The target was a bacterial clan AA aspartic protease.

Target sequence: MISGSVRNREAIIEIEVSAPGQPPQQVAAVIDTGYNGYLTLPGQLVTALRLPFVGHRRGTLADGSVTRLDVYLATVPWHGHPKEVLISQAAGAPLIGMSLLDGSRMTVDVVDGGDVTIDELP

Starting nanobody, numbered sequentially along the chain: QVQLVESGGGLVQAGGSLRLSCGASGTTIEILSMGWYRQASGKQRELVASIYPDGDTIYADSVKGRFTISRDNAKNTVYLQMNSLKPEDTAVYYCKALDVDGDDMRTYWGQGTQVTVSS

Computed backbone of the complex, before any changes:
């Protein structure tokens, strides 16, 4: 069972993020069901963890122009097992998207300090 | 269909060397993340070395300085040069490919090749 809490009207969990075969770092991440990817991390954290580059995706910059955005690989313990996840670089808080949540039931008591639980679906 | 075939395993004395090869078909390894994993009897599969599309590499601490991953894009083949082998390196070695397309990823594994290091 994965758990966390609601703070500042955000559902937050602590996850361990590492480069493949390397020691992890604890990361507080916000659950964002509007994000369809796995996990976003700010660039400083991508660099500090030495996450390997694994590909590209299309992205839109703040001025509306389209560019290639780098995609990185990380390992996250998820439901008791190491899971490979794709990392998109984005400013701000790390976000957990629907691709990481796939196969889970999330329950959120939407109040300050409320419980967040993520259980594996059968 | 993507297929990965490992070769180059065998029996070797401690302190010796082996070179593993992973030939790929049905894909082009230049744009993939490629890796070597190993599984000793009764243990979990663990990362040994990996090489990424930009040429960056990662090694397990237990093999740093002794093992080298490389690739030959013209031959569509990934290599693991294993030097200064120890009995602890005895395992089945598996080749892995990771194909990333935007938010999607697909993992492929070879069938494995046995490496046995005698003391």
């Amino acid at each position: 069972m994965i758990s966390g809490s609601v703070r500042n009207r955000e559902a937050i969990i602590e996850i361990e993020v590492s480069a493949p075969g390397q020691p992890p770092q604890q990361v507080a991440a916000v659950i964002d069901t509007g994000y369809n990817g796995y996990l976003t991390l700010p660039g400083q954290l991508v660099t500090a963890l030495r996450l390997p580059f694994v590909g590209h995706r299309r992205g839109t910059l703040a001025d509306g122009s389209v560019t290639r955005l780098d995609v990185y690989l990380a390992t996250v313990p998820w439901h008791g097992h190491p899971k490979e996840v794709l990392i998109s670089q984005a400013a701000g808080a790390p976000l957990i998207g629907m691709s990481l949540l796939d196969g889970s039931r999330m329950t959120v008591d939407v109040v300050d300090g409320g419980d967040v639980t993520i259980d594996e679906l059968p | 269909q993507v297929q990965l075939v490992e070769s180059g395993g065998g029996l070797v004395q401690a302190g010796g060397s082996l070179r593993l090869s992973c030939g790929a078909s049905g894909t082009t390894i230049e744009i993939l993340s490629m890796g070597w994993y190993r599984q000793a009897s009764g243990k979990q599969r663990e990362l040994v070395a990996s090489i990424y599309p930009d040429g960056d590499t990662i090694y397990a601490d237990s093999v740093k300085g002794r093992f080298t991953i490389s690739r030959d894009n013209a031959k569509n083949t990934v290599y693991l040069q294993m030097n200064s082998l120890k009995p602890e390196d005895t395992a089945v070695y598996y080749c892995k490919a990771l194909d990333v397309d935007g938010d999607d990823m697909r993992t492929y594994w070879g069938q494995g090749t046995q490496v046995t290091v005698s003391s």

All structures and binding effects described here were computed, not measured.

## Trial 1: Tyr52 and Lys96

For the binder mutations Tyr52 to Leu and Lys96 to Asn, the model expected binding to fall sharply. In CDR2, Tyr52 had rested against the target's Pro52 and Val54, while Lys96 in CDR3 had formed a salt bridge with target Glu84. Leucine lacks the flat aromatic face that suits a proline ring, and asparagine has no charge. Either loss could have mattered, but the variant could not be placed reliably on the target. Both mutations were discarded.

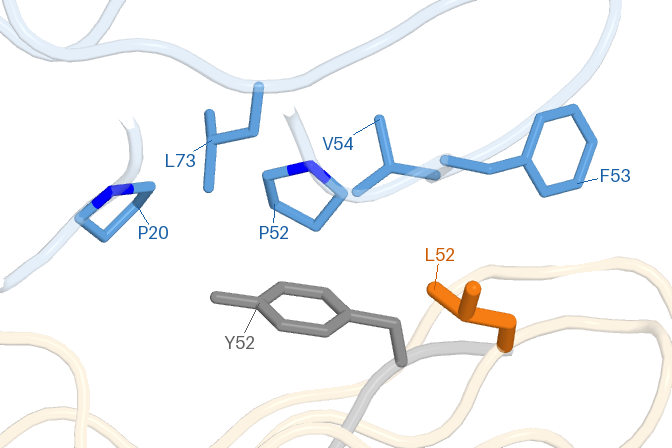
Binder Tyr52 to Leu near target Pro52, Phe53 and Val54, with the old side chain gray, the new one orange and target residues blue. These views use one predicted model apiece and draw its polar contacts as dashes; the text counts only contacts that most of the models share.

## Trial 2: Asp54, Val100 and Asp103

Predicted affinity following Asp54 to Ile, Val100 to Phe and Asp103 to Ser turned out far lower. The binder's Asp54 had lain against target Phe53, its Val100 against target Val54 and Leu86, and its Asp103 had paired with target Arg57. No dependable complex emerged. Crowding by phenylalanine and loss of the ion pair were plausible causes, though they could not be separated.

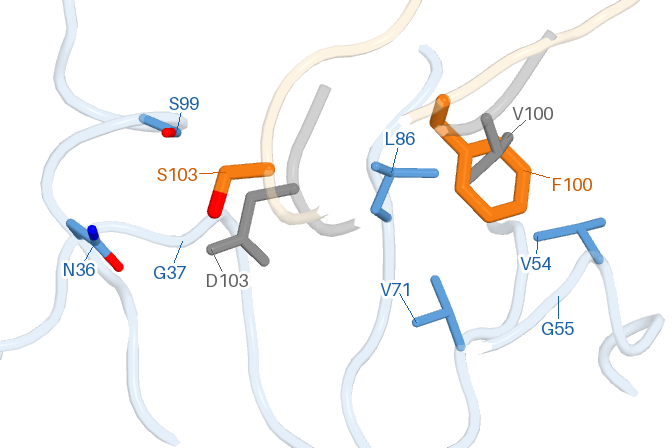
Binder Val100 to Phe and Asp103 to Ser, with target Asn36, Gly37, Val54 and Leu86.

## Trial 3: Asp56, Asp103 and Met105

Together, Asp56 to Glu, Asp103 to Phe and Met105 to Pro greatly reduced predicted affinity for the target, leaving the binding orientation uncertain. Binder Asp56 had made no lasting contact, so suspicion fell on CDR3. There, phenylalanine could not reproduce the salt bridge to target Arg57, and proline replaced a flexible methionine that had reached target Glu84 and Leu86.

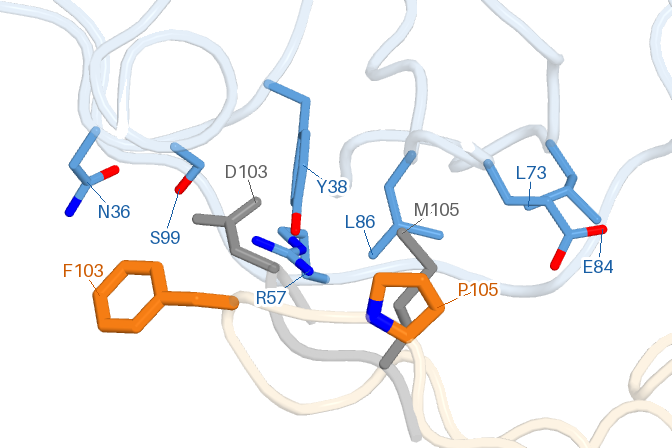
Binder Met105 to Pro and Asp103 to Phe, with target Arg57, Glu84 and Leu86.

## Trial 4: Asp54, Ile58 and Lys96

The binder bearing Asp54 to Phe, Ile58 to Ser and Lys96 to Asn was predicted to engage the target much less tightly than the running best, still the starting design. The original residues had met target Phe53, Pro52 and Glu84, respectively. No trustworthy arrangement was found for their replacements. This second setback involving Asn96 suggested that the salt bridge mattered, although other mutations accompanied it both times.

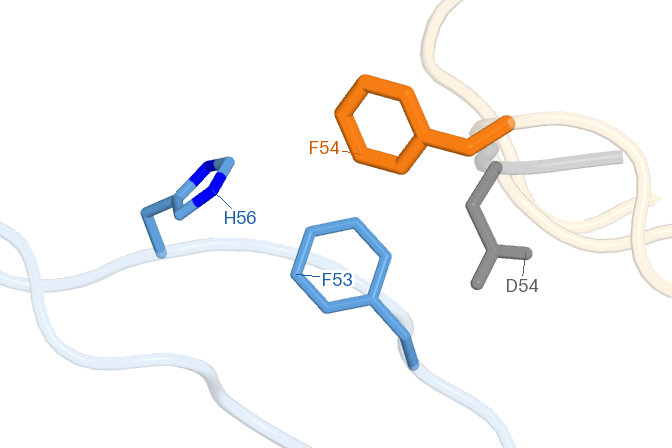
Binder Asp54 to Phe beside target Phe53 and His56, with the variant superimposed on the earlier design's pose.

## Trial 5: Ser33

For Ser33 to Tyr, in the binder's CDR1, the model expected binding to fall. The ring only grazed target Val54, as serine had. Binder Asp103 gained contact with target Gly37, but framework Leu47 lost target Pro20 and binder Ile58 lost target Pro52. The added bulk apparently disturbed the fit elsewhere without earning contacts of its own, and serine was retained.

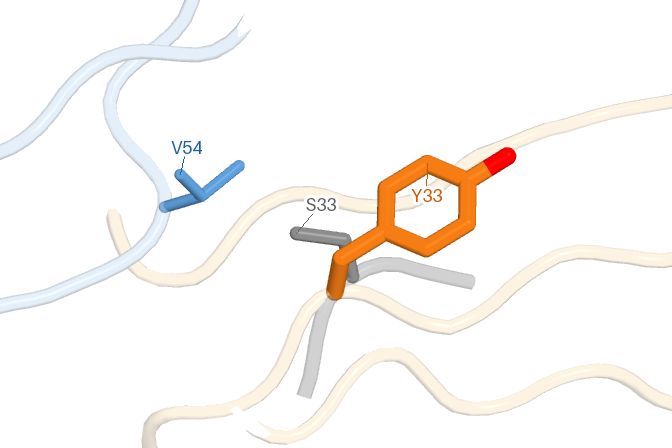
Binder Ser33 to Tyr beside target Val54.

## Trial 6: Gly102

Modelled affinity following Gly102 to Lys turned out lower. This CDR3 glycine had brushed target His56, Arg57, Val71 and Leu86, whereas lysine held no persistent contact. Binder Ile58 reached target Pro20 and binder Asp104 hydrogen-bonded to target Tyr38, but binder Pro53 left target Phe53. Glycine's small size or backbone freedom probably helped the loop sit close.

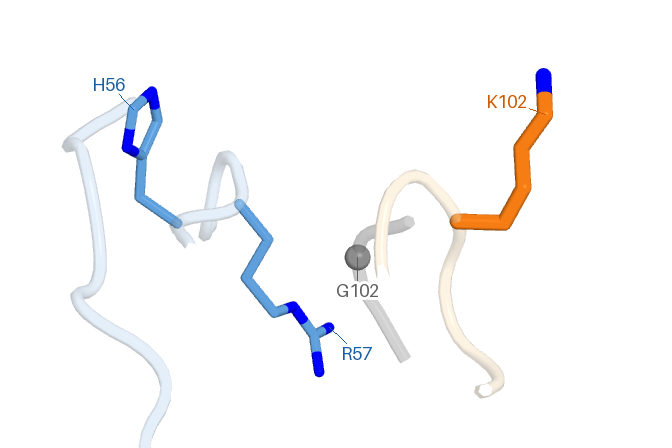
Binder Gly102 to Lys near target His56 and Arg57.

## Trial 7: Ser33

The Ser33 to Asp substitution greatly reduced predicted affinity, and the model could not settle on a complex. The slight contact between the binder's serine and target Val54 did not explain so large an effect. One possibility was that a carboxylate, which is costly to remove from water, suited this nonpolar neighborhood poorly.

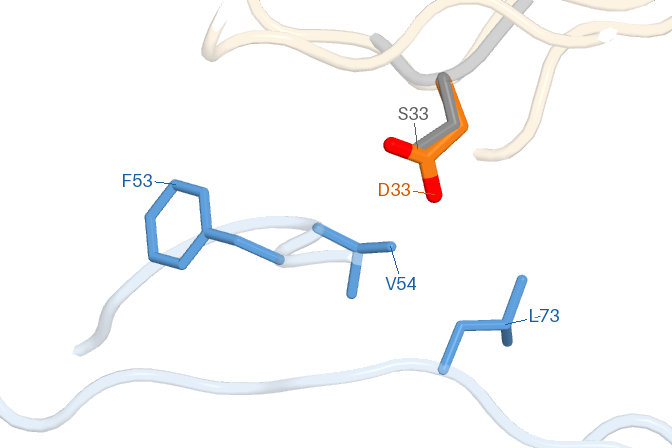
Binder Ser33 to Asp, with target Phe53, Val54 and Leu73.

## Trial 8: Tyr52 and Gly102

The binder bearing Tyr52 to Trp and Gly102 to Val was expected to engage the target far less tightly than the running best, and its placement was unreliable. Tryptophan enlarged the ring that had fitted against target Pro52 and Val54. Valine put a branched side chain where glycine had skirted target His56 and Arg57. Either could have caused crowding, and neither was kept.

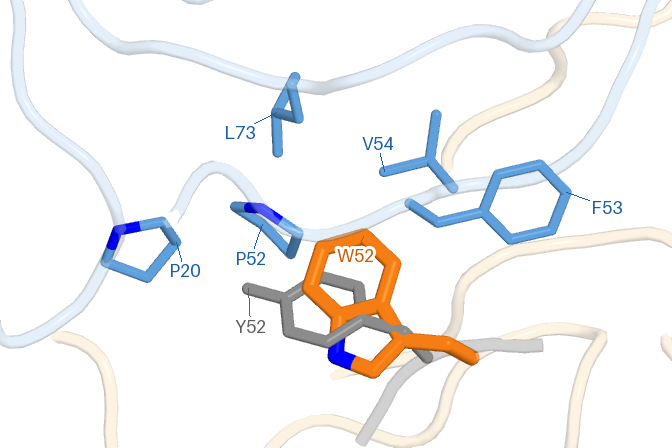
Binder Tyr52 to Trp, with target Pro20, Pro52 and Val54.

## Trial 9: Ile58

For Ile58 to Tyr, the model expected binding to rise. At this CDR2 position, isoleucine had touched target Pro52, while tyrosine lay against the target's Pro20 and Gly21 loop. Proline and glycine offer a compact ring and exposed backbone, a surface that an aromatic face can cover well. That fit probably accounted for the gain, and the Tyr58 variant became the running best.

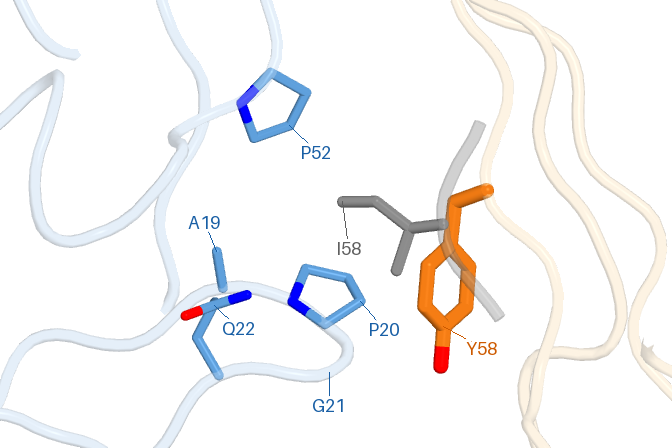
Binder Ile58 to Tyr, with target Pro20, Gly21 and Pro52.

## Trial 10: Ser33 and Pro53

Computed affinity following Ser33 to Lys and Pro53 to Ala turned out much lower. Binder Lys33 reached target Leu73 and formed a salt bridge with target Glu84, while Ala53 kept target Val54 but lost target Phe53. The whole binder shifted. Its Leu32, Tyr52 and Asp103 found new partners in target Val54, Leu73 and Asn36, respectively. However, its Tyr52 and Val100 left target Val54, and its Leu47 left target Pro20. The new interactions apparently did not repay the disrupted hydrophobic packing.

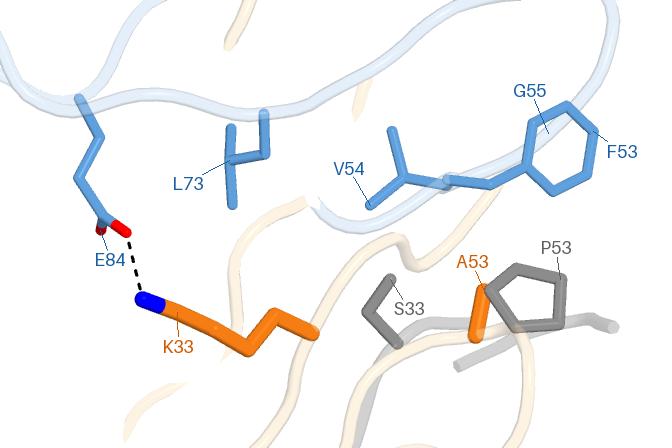
Binder Ser33 to Lys and Pro53 to Ala, with target Phe53, Val54, Leu73 and Glu84.

## Trial 11: Asp103 and Met105

Combining Asp103 to Tyr with Met105 to Pro greatly reduced modelled affinity. Binder Asp103 had touched target Gly37 and paired with target Arg57, but tyrosine merely skimmed target Asn36 and Arg57. Binder Pro105 kept target Leu86 and traded target Glu84 for Tyr38. Added contacts from binder Ser33 and Val100 did not compensate. The salt bridge seemed to have been surrendered for little return, and the pair was dropped.

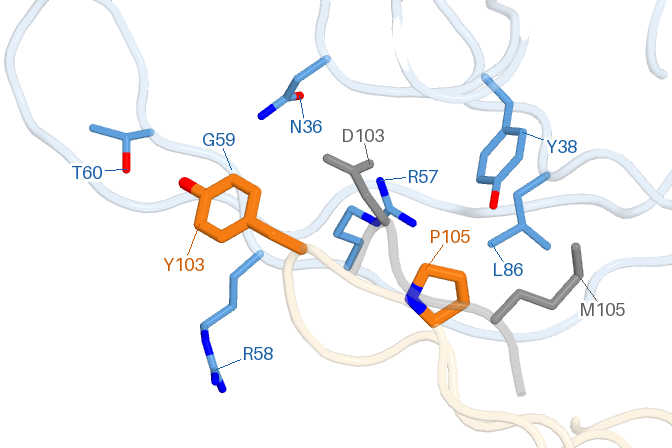
Binder Asp103 to Tyr and Met105 to Pro, with target Asn36, Tyr38, Arg57 and Leu86.

## Trial 12: Ile31 and Asp103

The binder bearing Ile31 to Thr and Asp103 to Tyr was predicted to engage the target more tightly than the running best. This time Tyr103 spread across target Tyr35, Asn36, Gly37 and Arg57, and hydrogen-bonded to that arginine. Binder Met105 added contact with target Val85, while Thr31 in CDR1, where isoleucine had made no stable contact, just reached target Val54.

Broad aromatic packing with a hydrogen bond plausibly outweighed the lost ion pair, although a contribution from Thr31 could not be excluded. Comparison with the previous trial suggested that Pro105 had kept the tyrosine from seating. Both new mutations were carried forward.

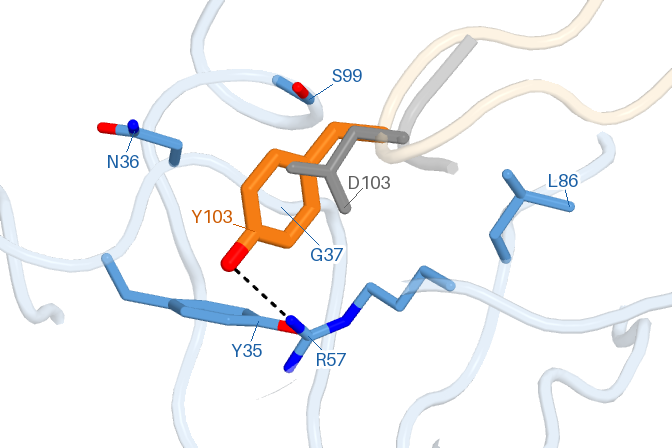
Binder Asp103 to Tyr, with target Tyr35, Asn36, Gly37 and Arg57.

## Trial 13: Tyr52, Tyr58 and Tyr103

For Tyr52 to Asn, Tyr58 to Lys and Tyr103 to Pro, the model expected binding to fall steeply, and it offered no credible complex. The binder lost the rings that had covered target Pro52 and Val54, target Pro20, and the target patch around Gly37 and Arg57. The result was consistent with a reliance on aromatic packing, but did not show which tyrosine mattered most.

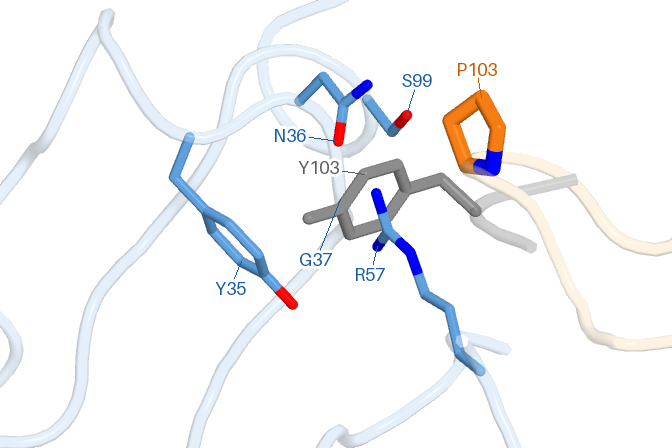
Binder Tyr103 to Pro, with target Tyr35, Asn36, Gly37 and Arg57.

## Trial 14: Thr31, Tyr103 and Met105

Predicted affinity following Thr31 to Ser, Tyr103 to Asp and Met105 to Pro turned out far lower. Binder Ser31 grazed target Val54 much as threonine had. Asp103 lost the tyrosine's packing and made only a backbone hydrogen bond with target Arg57, without restoring the salt bridge. Methionine had by now spanned target Tyr38, Glu84, Val85 and Leu86, of which proline kept only Leu86. These losses probably outweighed new contacts made by binder Ser33 and Val100, and the running best stood.

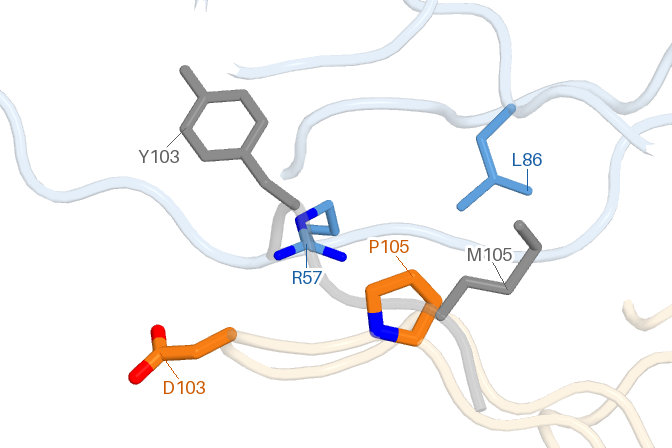
Binder Tyr103 to Asp and Met105 to Pro near target Arg57 and Leu86, with the old binder superimposed on the new pose.

## Trial 15: Glu30, Asp99 and Met105

Together, Glu30 to Ser, Asp99 to Glu and Met105 to Lys enhanced predicted affinity for the target. Binder positions 30 and 99 had no regular target partner before or after. Lys105 lay against target Glu84 and Leu86, giving up Tyr38 and Val85, and binder Ser33 settled onto target Val54. The contacts alone did not explain the gain. Lysine's hydrocarbon stem can stand in for methionine, and its charge may have complemented Glu84, although no salt bridge appeared. All three mutations were carried forward, with none individually credited.

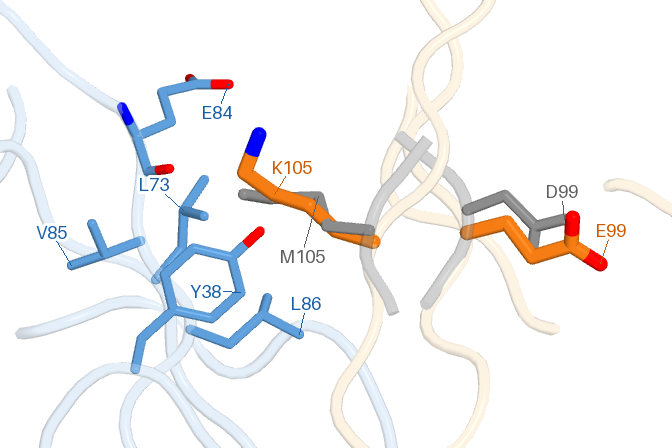
Binder Met105 to Lys and Asp99 to Glu, with target Tyr38, Glu84, Val85 and Leu86.

## Trial 16: Ser33 and Val100

The binder bearing Ser33 to Glu and Val100 to Leu was expected to engage the target much less tightly than the running best, and no convincing complex was obtained. Serine had nestled against target Val54, and valine among target Val54, Val71 and Leu86. Both replacements were larger, and glutamate brought charge to a nonpolar surface. Either might have spoiled a close fit, and both were rejected.

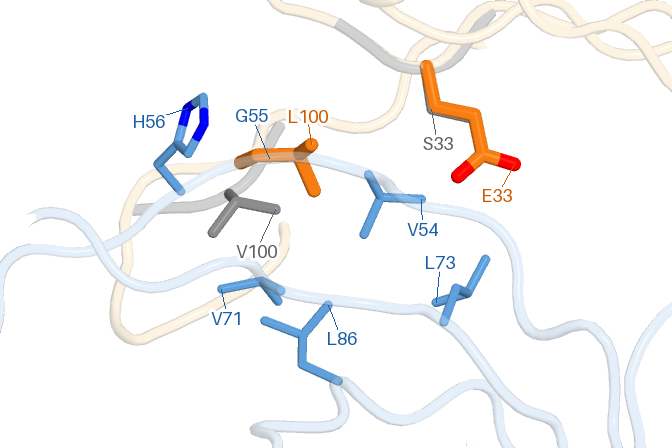
Binder Val100 to Leu and Ser33 to Glu near target Val54, Val71 and Leu86, with the variant superimposed on the earlier design's pose.

## The final design

The best design overall came from trial 15. It carried Glu30 to Ser, Ile31 to Thr, Ile58 to Tyr, Asp99 to Glu, Asp103 to Tyr and Met105 to Lys. Its interface was modelled with confidence, and its predicted binding was far stronger than that of the starting nanobody.

Final sequence: QVQLVESGGGLVQAGGSLRLSCGASGTTISTLSMGWYRQASGKQRELVASIYPDGDTYYADSVKGRFTISRDNAKNTVYLQMNSLKPEDTAVYYCKALEVDGYDKRTYWGQGTQVTVSS

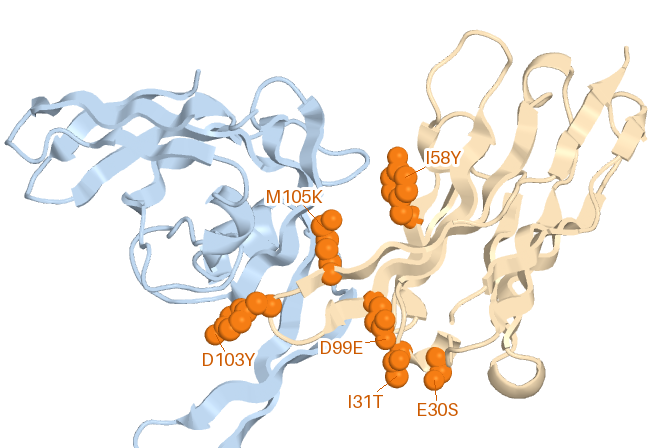
The whole final complex, with the target pale blue, the binder pale orange and side chains that differ from the start as orange spheres.

## What the predictions favored

The predictions favored close nonpolar packing on the target's Pro52 to Val54 stretch and on its Val71, Leu73 and Leu86. Binder Tyr52, Pro53, Leu98 and Val100 supplied it, with a small serine at position 33 and Asp54 alongside target Phe53. On either side they favored tyrosines: binder Tyr58 joined Leu47 on the target's Pro20 loop, and binder Tyr103 covered target Tyr35 to Gly37 while hydrogen-bonding to Arg57. Target Glu84 was best served by a salt bridge from binder Lys96, with a long, flexible residue such as lysine at position 105.

The predictions disfavored bulk or charge at binder position 33 and replacement of Gly102. Every variant that placed proline at 105, enlarged Val100, replaced Tyr52 or removed the charge of Lys96 also fared much worse, although those changes were tested only alongside other mutations.